User: The target is a DUF2922 family protein from Clostridium.

Target sequence: MSKTLVMNFLTDQGRRASIRFKEVKDTIDDLTIVSVMDTIIEKNIFGTSSGELKVKDSAQIIDTAVQEVTI

Starting antibody Fv, numbered sequentially along each chain: VH: QVQLVQSGAEVKKPGASVKVSCKASGYTSTYANMNWMRQAPGQGLEWMGWIFLYTGTPTYADKFQGRVTFTLDTSISTAYMELSRLRSDDTAVYYCARQNFGKSADQRFYWGQGTLVTVSS VL: DVVMTQSPLSLPVTLGQPASISCRSSQSLLDSYGPLELHWYLQKPGQSPQLLIYLASKRASGVPDRFSGSGSGTDFTLKISRVEAEDVGVYYCMQDAEVPLTFGQGTKLEIK

The two are predicted to dock like this:
Amino acid sequence: MSKTLVMNFLTDQGRRASIRFKEVKDTIDDLTIVSVMDTIIEKNIFGTSSGELKVKDSAQIIDTAVQEVTI
Amino acid sequence: QVQLVQSGAEVKKPGASVKVSCKASGYTSTYANMNWMRQAPGQGLEWMGWIFLYTGTPTYADKFQGRVTFTLDTSISTAYMELSRLRSDDTAVYYCARQNFGKSADQRFYWGQGTLVTVSS
Amino acid sequence: DVVMTQSPLSLPVTLGQPASISCRSSQSLLDSYGPLELHWYLQKPGQSPQLLIYLASKRASGVPDRFSGSGSGTDFTLKISRVEAEDVGVYYCMQDAEVPLTFGQGTKLEIK
Repeated sequence: MSKTLVMNFLTDQGRRASIRFKEVKDTIDDLTIVSVMDTIIEKNIFGTSSGELKVKDSAQIIDTAVQEVTI
Repeated sequence: QVQLVQSGAEVKKPGASVKVSCKASGYTSTYANMNWMRQAPGQGLEWMGWIFLYTGTPTYADKFQGRVTFTLDTSISTAYMELSRLRSDDTAVYYCARQNFGKSADQRFYWGQGTLVTVSS
Repeated sequence: DVVMTQSPLSLPVTLGQPASISCRSSQSLLDSYGPLELHWYLQKPGQSPQLLIYLASKRASGVPDRFSGSGSGTDFTLKISRVEAEDVGVYYCMQDAEVPLTFGQGTKLEIK
């Protein structure tokens, strides 16, 4: 089972931008995610073509299950 | 509860400009986009762009780039849309619509009542 | 630009019967990593549009549970389990995953 953390932000233009971390631990908690998102905004290290990250919008953990099909 | 009240209907001649106001009440967060939409008589909805309330930075749809200007007067919680060089096919109802973000995302678009702009010679 | 295509454009329905409206995007709205930015609005006669469904499947506050949304990727559906007289109007899907924001053409629901 593979987990991807998706962190969604707004830029200074009001456009959506996302940062994704693959292979996150099952035990990551909400407070840690919020803290990471705050740090990303504070450090301003992920510039985008749509501007600088300014506001936390949402975050998701996506579980991906793969079913192999025999061909 | 956010309420958006727009200025009244306008009748304009081709070549003129119109400025529509949209006053917000009941919610003070600036982490929102104020969108502008229009709907020609009997037609669907068309997005004109937005202004990000936190930064005052506008984004314009390509079709309107160069003819439309979005501004804010934060002292009275009012957004403005000005459309210049009007033509008859600009006749439409113009809506402001506030899109909230973060914890308020489930209260996504609050719409103003609409402002009819009629452009006729 | 993402083109949103609705079907049907005209939908006459008998009271109490189900209704279904399709919306297709010209490119995937579901990034496997983010929320579905597909929303449904109802514009009743003489009114501003009102939100029915957001993020493809979530009902807005005050919307009856006879309304449901589903879909992912490029194909989305709005269903009304039993149509009531107050459901008359034009239904729009809208995407805000990409700028510019784009609407479907609208589906006019009428009681026949």

All structures and binding effects here are computed predictions, not experimental measurements.

Light-chain Val99 rests against target Arg15. Is V99I a help, a hindrance, or neither?

Reply: Neither, really, as predicted. Isoleucine keeps the Arg15 contact, and its extra carbon seems to add little. Light-chain Tyr33 also loses touch with target Arg20. The starting design remains the current lead.

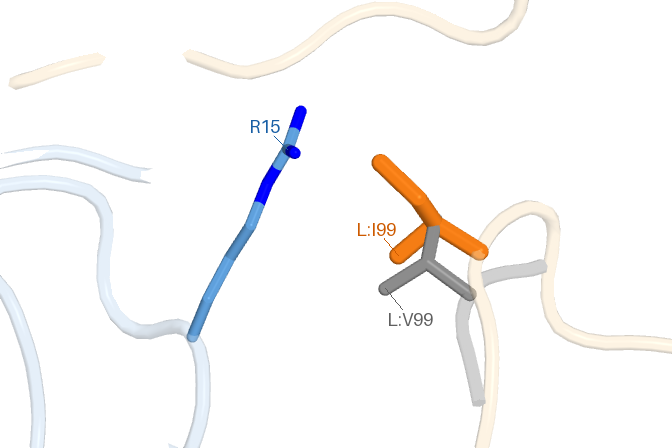
Light-chain V99I beside target Arg15, with the old side chain gray, the new one orange and target residues blue. In every panel, a dashed line is a polar contact in that particular model; the text follows the consensus of the predictions, so the two can differ.

User: Heavy-chain Phe52 lies against target Leu10, Asp12, Gln13 and Gly14. Does the F52L variant bind better or worse?

Reply: Far worse in the prediction, so Phe52 stays. No reliable binding arrangement emerges, leaving the new contacts unknown. A smaller, branched side chain probably cannot replace the flat ring.

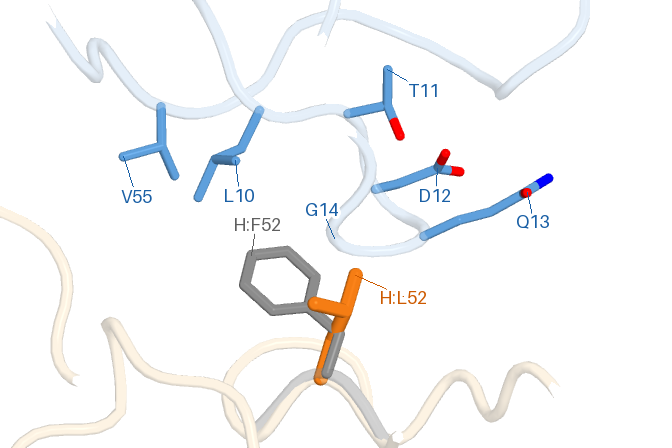
Heavy-chain F52L laid onto the earlier design's pose, with target Leu10 through Gly14 and Val55.

User: Heavy-chain Thr57 touches target Gln13. What happens with T57K?

Reply: Predicted binding improves, and this variant becomes the current lead. Lysine lies along target Asp12 and forms a salt bridge with it. Its length and positive charge likely provide a pairing that threonine cannot.

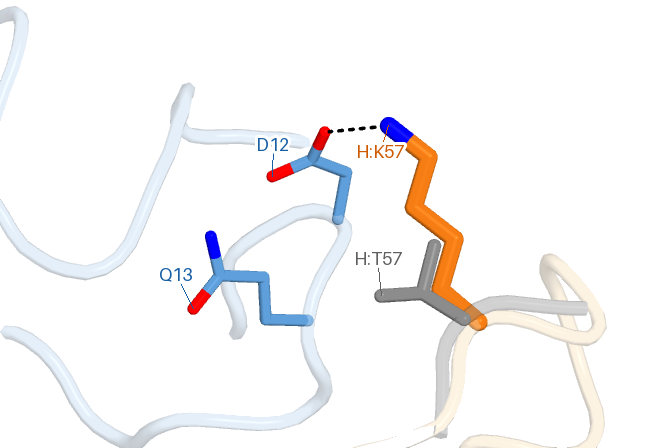
Heavy-chain T57K with target Asp12 and Gln13.

User: Light-chain Glu37 forms a salt bridge with target Arg16. Which direction does binding move with E37R?

Reply: Nowhere; computed binding stays about flat, and the swap is not kept. The new arginine touches Arg16, bringing two positive charges together. That would ordinarily be costly, so the contacts do not explain the tolerance.

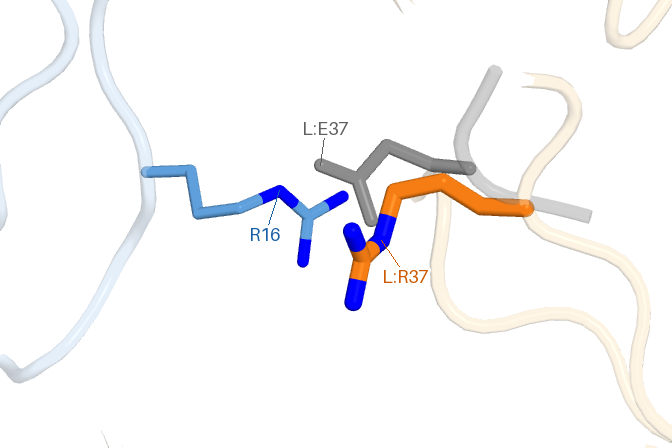
Light-chain E37R with target Arg16.

User: Heavy-chain Asn33 hydrogen-bonds to the backbone of target Gly14. What is your verdict on N33S?

Reply: A large predicted hindrance, so Asn33 stays. The variant cannot be placed on the target with confidence. Serine is also polar, but may be too short to reach that backbone.

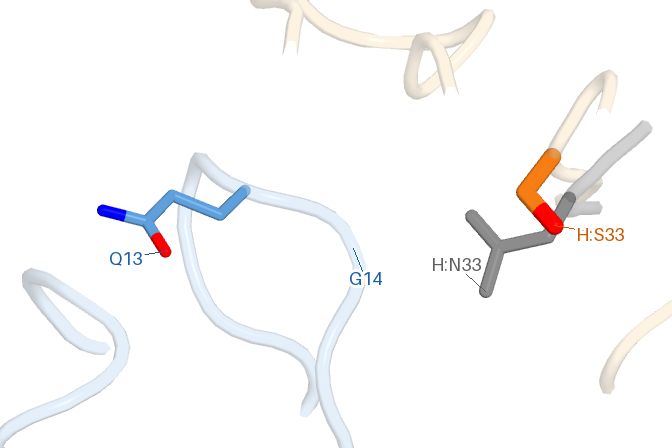
Heavy-chain N33S with target Gln13 and Gly14.

User: In the current lead, light-chain Tyr33 contacts target Ile62. Is Y33W better or worse?

Reply: Neither; modelled binding is about the same, and tyrosine stays. Tryptophan spreads over target Thr4, Val6 and Arg20 as well as Ile62, but the wider coverage brings no evident benefit.

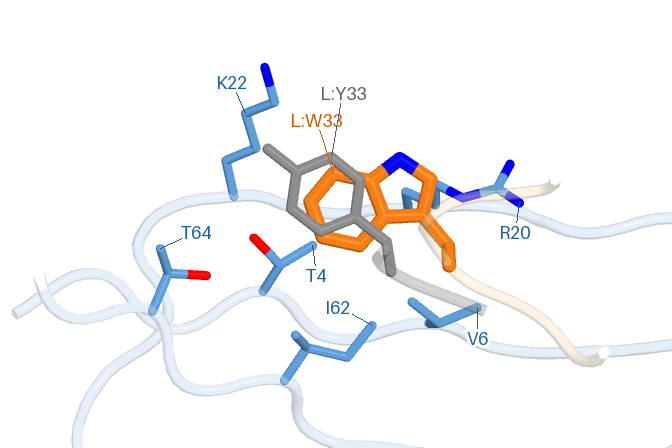
Light-chain Y33W with target residues including Thr4, Val6, Arg20 and Ile62.

User: Heavy-chain Arg108 has no consistent target contact at this point. What happens when the binder carries R108E?

Reply: Binding is expected to stay level, so the current lead stands. Glutamate finds no regular partner either, which may be why reversing the charge matters little.

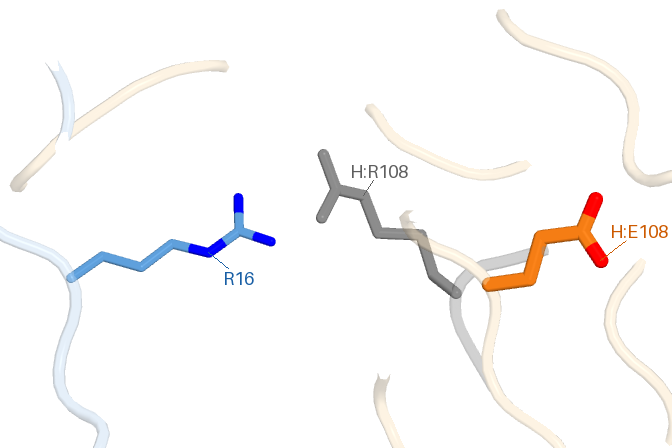
Heavy-chain R108E with target Arg16.

User: Heavy-chain Phe52 covers target Leu10 and Asp12 through Gly14. Which way does F52Y move binding?

Reply: Sharply downward in the prediction, and the swap is dropped. There is no trustworthy pose to inspect. Tyrosine adds only a hydroxyl, which suggests that the site lacks either room or a hydrogen-bond partner for it.

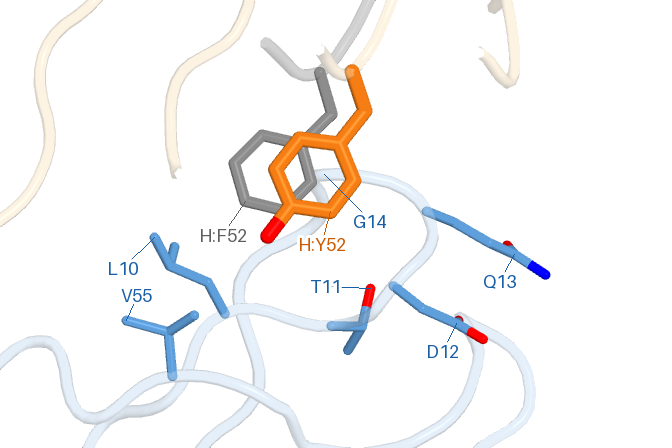
Heavy-chain F52Y with target Leu10 through Gly14 and Val55.

User: The backbone of heavy-chain Gly102 hydrogen-bonds to target Asp57. Does G102A help or hinder?

Reply: Neither, by the predictions, so glycine stays. Alanine loses that bond and makes no lasting target contact, suggesting that the bond contributes little overall.

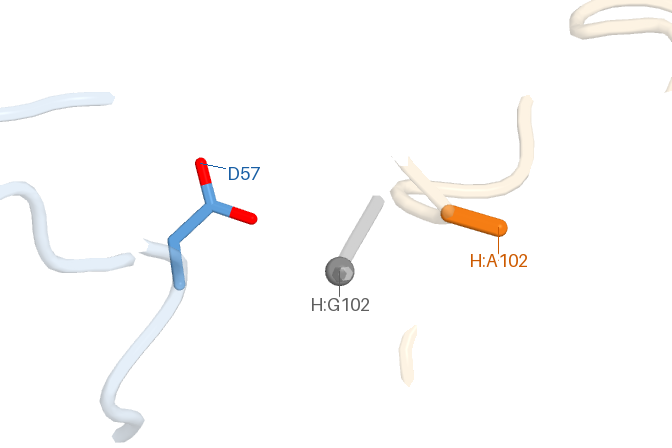
Heavy-chain G102A with target Asp57.

User: Heavy-chain Phe101 sits against target Leu10 and Arg16. I'm deciding whether to order F101L. Is it better or worse than the current lead?

Reply: Better; predicted binding improves, and the swap is carried forward with heavy-chain T57K. Leucine touches target Leu10 and Gly14. Heavy-chain Lys103 takes over from neighbouring Gly102 in making a backbone hydrogen bond to target Asp57, and also meets target Gln60. Heavy-chain Tyr54 reaches target Lys54. The smaller hydrophobic side chain may let the loop settle differently.

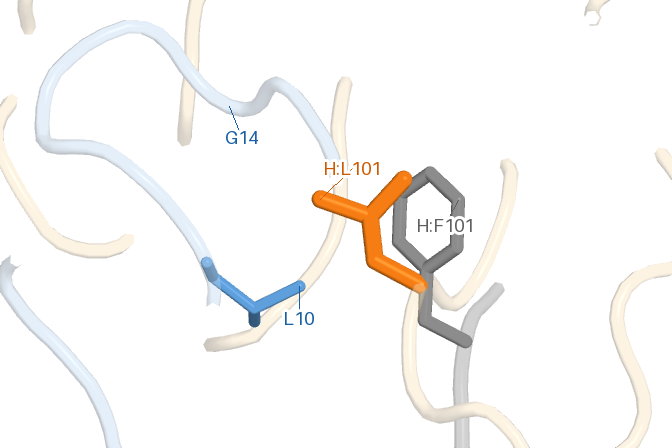
Heavy-chain F101L with target Leu10 and Gly14, the old binder laid onto the new pose.

User: Light-chain Glu98 has no regular partner on the target. What does E98S do to binding?

Reply: Probably nothing much, according to the prediction, and it is not kept. Serine makes no consistent contact either, so the charge here seems dispensable.

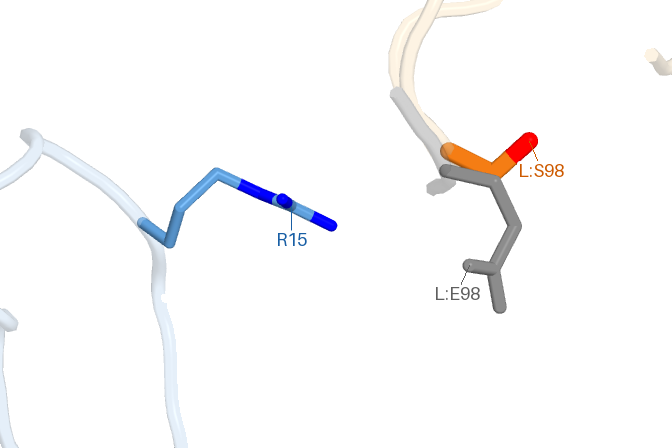
Light-chain E98S with target Arg15.

User: Heavy-chain Phe52 still meets target Leu10 and Asp12 through Gly14. Where does binding go with F52W?

Reply: Steeply downward, as modelled, so Phe52 stays. Tryptophan touches the same residues, but heavy-chain Thr55 and Lys57 no longer nestle against target Asp12. The bulkier ring probably disturbs the fit of its neighbours.

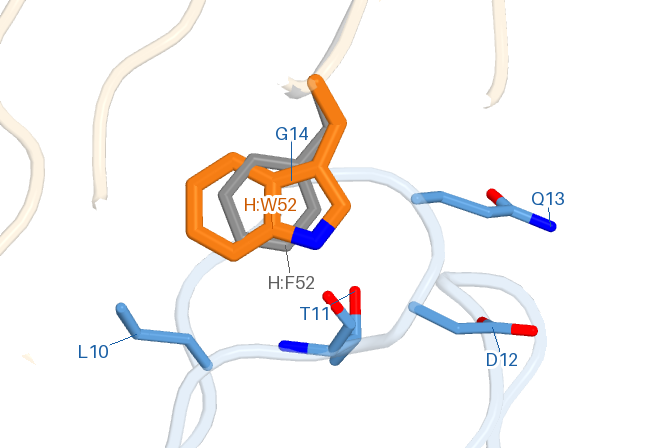
Heavy-chain F52W with target Leu10 through Gly14.

User: Light-chain Tyr33 now touches target Asn8, Arg16 and Ala17 and hydrogen-bonds to target Asp57. Is Y33H a help or a hindrance?

Reply: Neither, really; computed binding is similar, and the current lead stands. Histidine hydrogen-bonds to target Arg20 instead. As with tryptophan, a different ring seems able to find other partners at little cost.

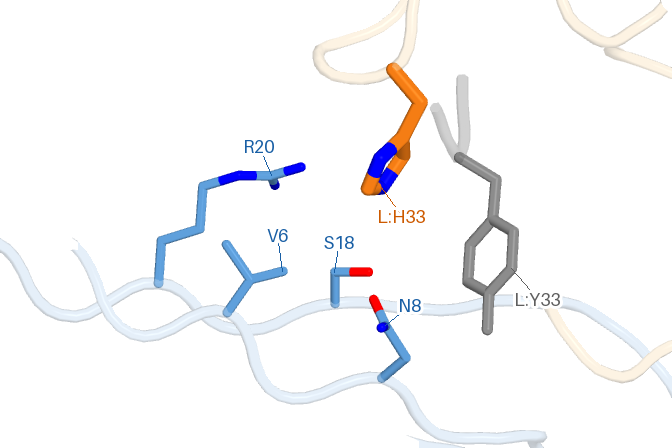
Light-chain Y33H with target Val6, Asn8, Ser18 and Arg20, the old binder laid onto the new pose.

User: Light-chain Pro35 makes no sustained contact with the target. Does P35D bind better or worse?

Reply: Better, in the prediction, making this variant the current lead. Aspartate forms a salt bridge with target Arg16, which also gains hydrogen bonds from the backbones of heavy-chain Leu101 and Gly102.

In exchange, target Arg16 loses its hydrogen bond to heavy-chain Gln107 and sits near the positive heavy-chain Arg108. Heavy-chain Lys103 leaves target Gln60, and light-chain Tyr33 leaves target Ala17. The new bonds likely outweigh these costs, and removing proline may also free the loop.

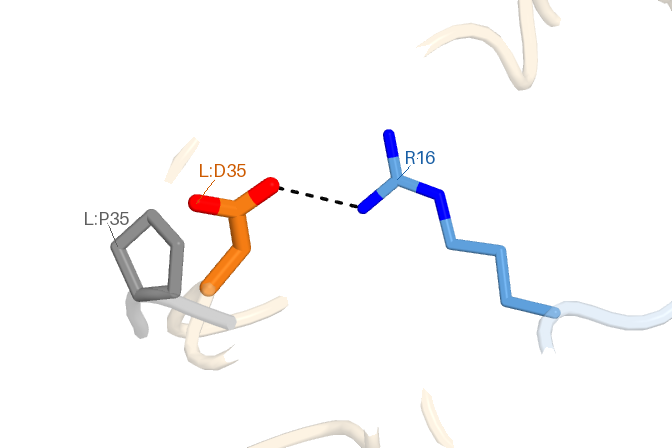
Light-chain P35D with target Arg16.

User: Heavy-chain Phe52 retains its contacts with target Leu10 and Asp12 through Gly14. What happens with F52M?

Reply: Binding is predicted to deteriorate, and the swap is dropped. Methionine keeps the other contacts but misses Leu10. Heavy-chain Trp50 loses its hydrogen bond to the target Gln13 backbone, and heavy-chain Thr55 lets go of target Asp12.

New contacts, from heavy-chain Trp50 to target Gly14 and from heavy-chain Tyr54 to target Leu10 and Thr11, apparently fail to compensate. A flexible side chain may support this loop less well than phenylalanine does.

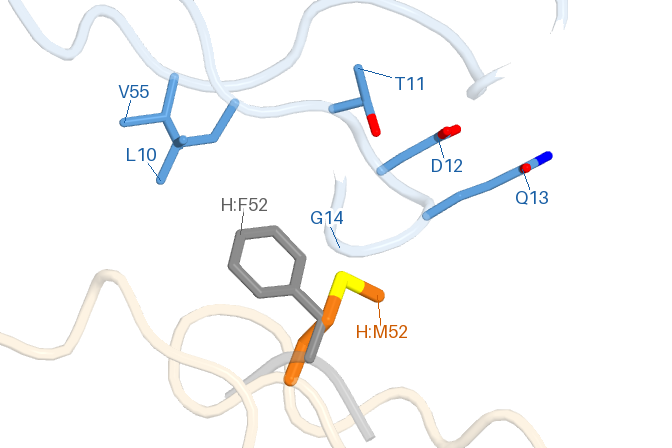
Heavy-chain F52M with target Leu10 through Gly14 and Val55.

User: Light-chain Glu98 now just grazes target Arg15. Which direction does binding move with E98L?

Reply: Nowhere much in the model, so glutamate stays. Leucine also only brushes Arg15. Together with the serine variant, this suggests a position too peripheral for its chemistry to matter.

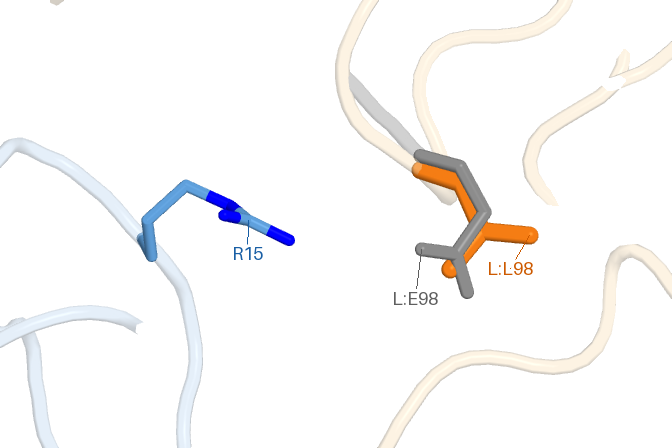
Light-chain E98L with target Arg15.

User: Heavy-chain Tyr31 leans on target Leu10 and Val55. What is your verdict on Y31D?

Reply: Neither help nor hindrance is predicted, and tyrosine stays. Aspartate keeps Leu10, loses Val55 and approaches the similarly charged target Asp57. These changes look unfavourable and leave the level result unexplained.

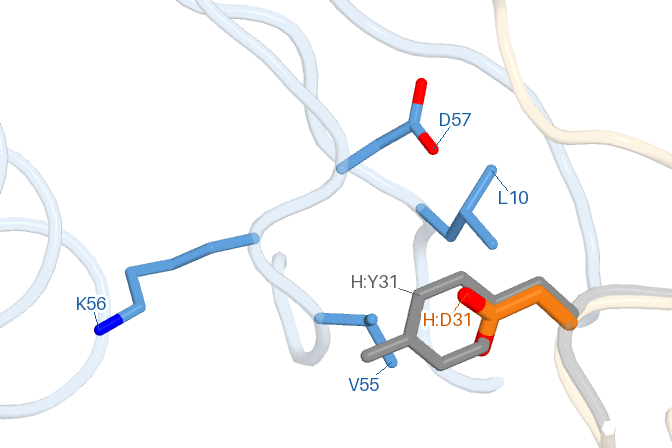
Heavy-chain Y31D with target Leu10, Val55, Lys56 and Asp57.

User: Light-chain Ala97 has only a glancing contact with target Arg15. Is A97Y better or worse?

Reply: Neither; expected binding is about the same, and alanine stays. Tyrosine hardly engages Arg15 either, so its bulk seems to go unused. Light-chain Ser32 gains a hydrogen bond to target Ser18, while losing one to the target Arg16 backbone and its close fit against target Ala17.

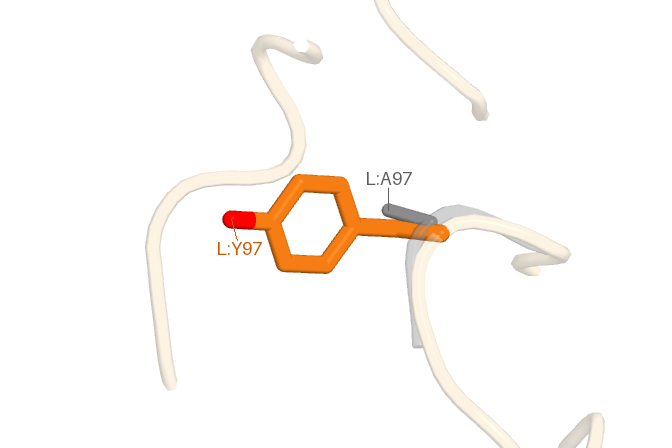
Light-chain A97Y, with no target residue close enough to be drawn.

User: Which design comes out best overall?

Reply: The one combining heavy-chain T57K/F101L with light-chain P35D. Its predicted binding is far better than that of the start, and its interface is modelled with confidence.

Its sequence is: VH: QVQLVQSGAEVKKPGASVKVSCKASGYTSTYANMNWMRQAPGQGLEWMGWIFLYTGKPTYADKFQGRVTFTLDTSISTAYMELSRLRSDDTAVYYCARQNLGKSADQRFYWGQGTLVTVSS VL: DVVMTQSPLSLPVTLGQPASISCRSSQSLLDSYGDLELHWYLQKPGQSPQLLIYLASKRASGVPDRFSGSGSGTDFTLKISRVEAEDVGVYYCMQDAEVPLTFGQGTKLEIK

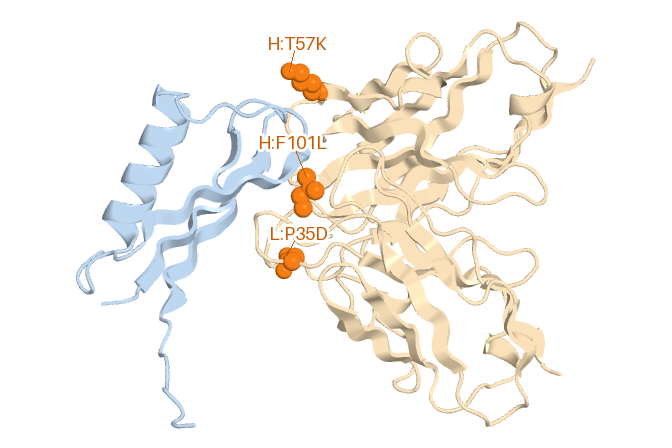
The whole final complex, with the target pale blue, the binder pale orange and side chains that differ from the start as orange spheres.

User: What does this target want from a binder?

Reply: The predictions favour a precise fit around target Leu10 through Gly14. Heavy-chain position 52 wants phenylalanine, and heavy-chain 33 wants asparagine, probably to reach the target backbone. Heavy-chain Trp50 and Thr55 also bond to that backbone, though no swap tests them. At heavy-chain 101, leucine is preferred to the larger phenylalanine.

They also favour well-placed opposite charges: lysine at heavy-chain 57 for target Asp12, and aspartate at light-chain 35 for target Arg16. Light-chain Asp31 and Glu37 pair with that arginine too, but not every salt bridge appears essential, since reversing the charge at 37 is neutral in an earlier lead.

The swaps at light-chain 33 and 97 through 99, and at heavy-chain 31, 102 and 108, make little predicted difference. What to avoid is shortening heavy-chain Asn33 to serine, or replacing heavy-chain Phe52 with something branched, more flexible, more polar or bulkier.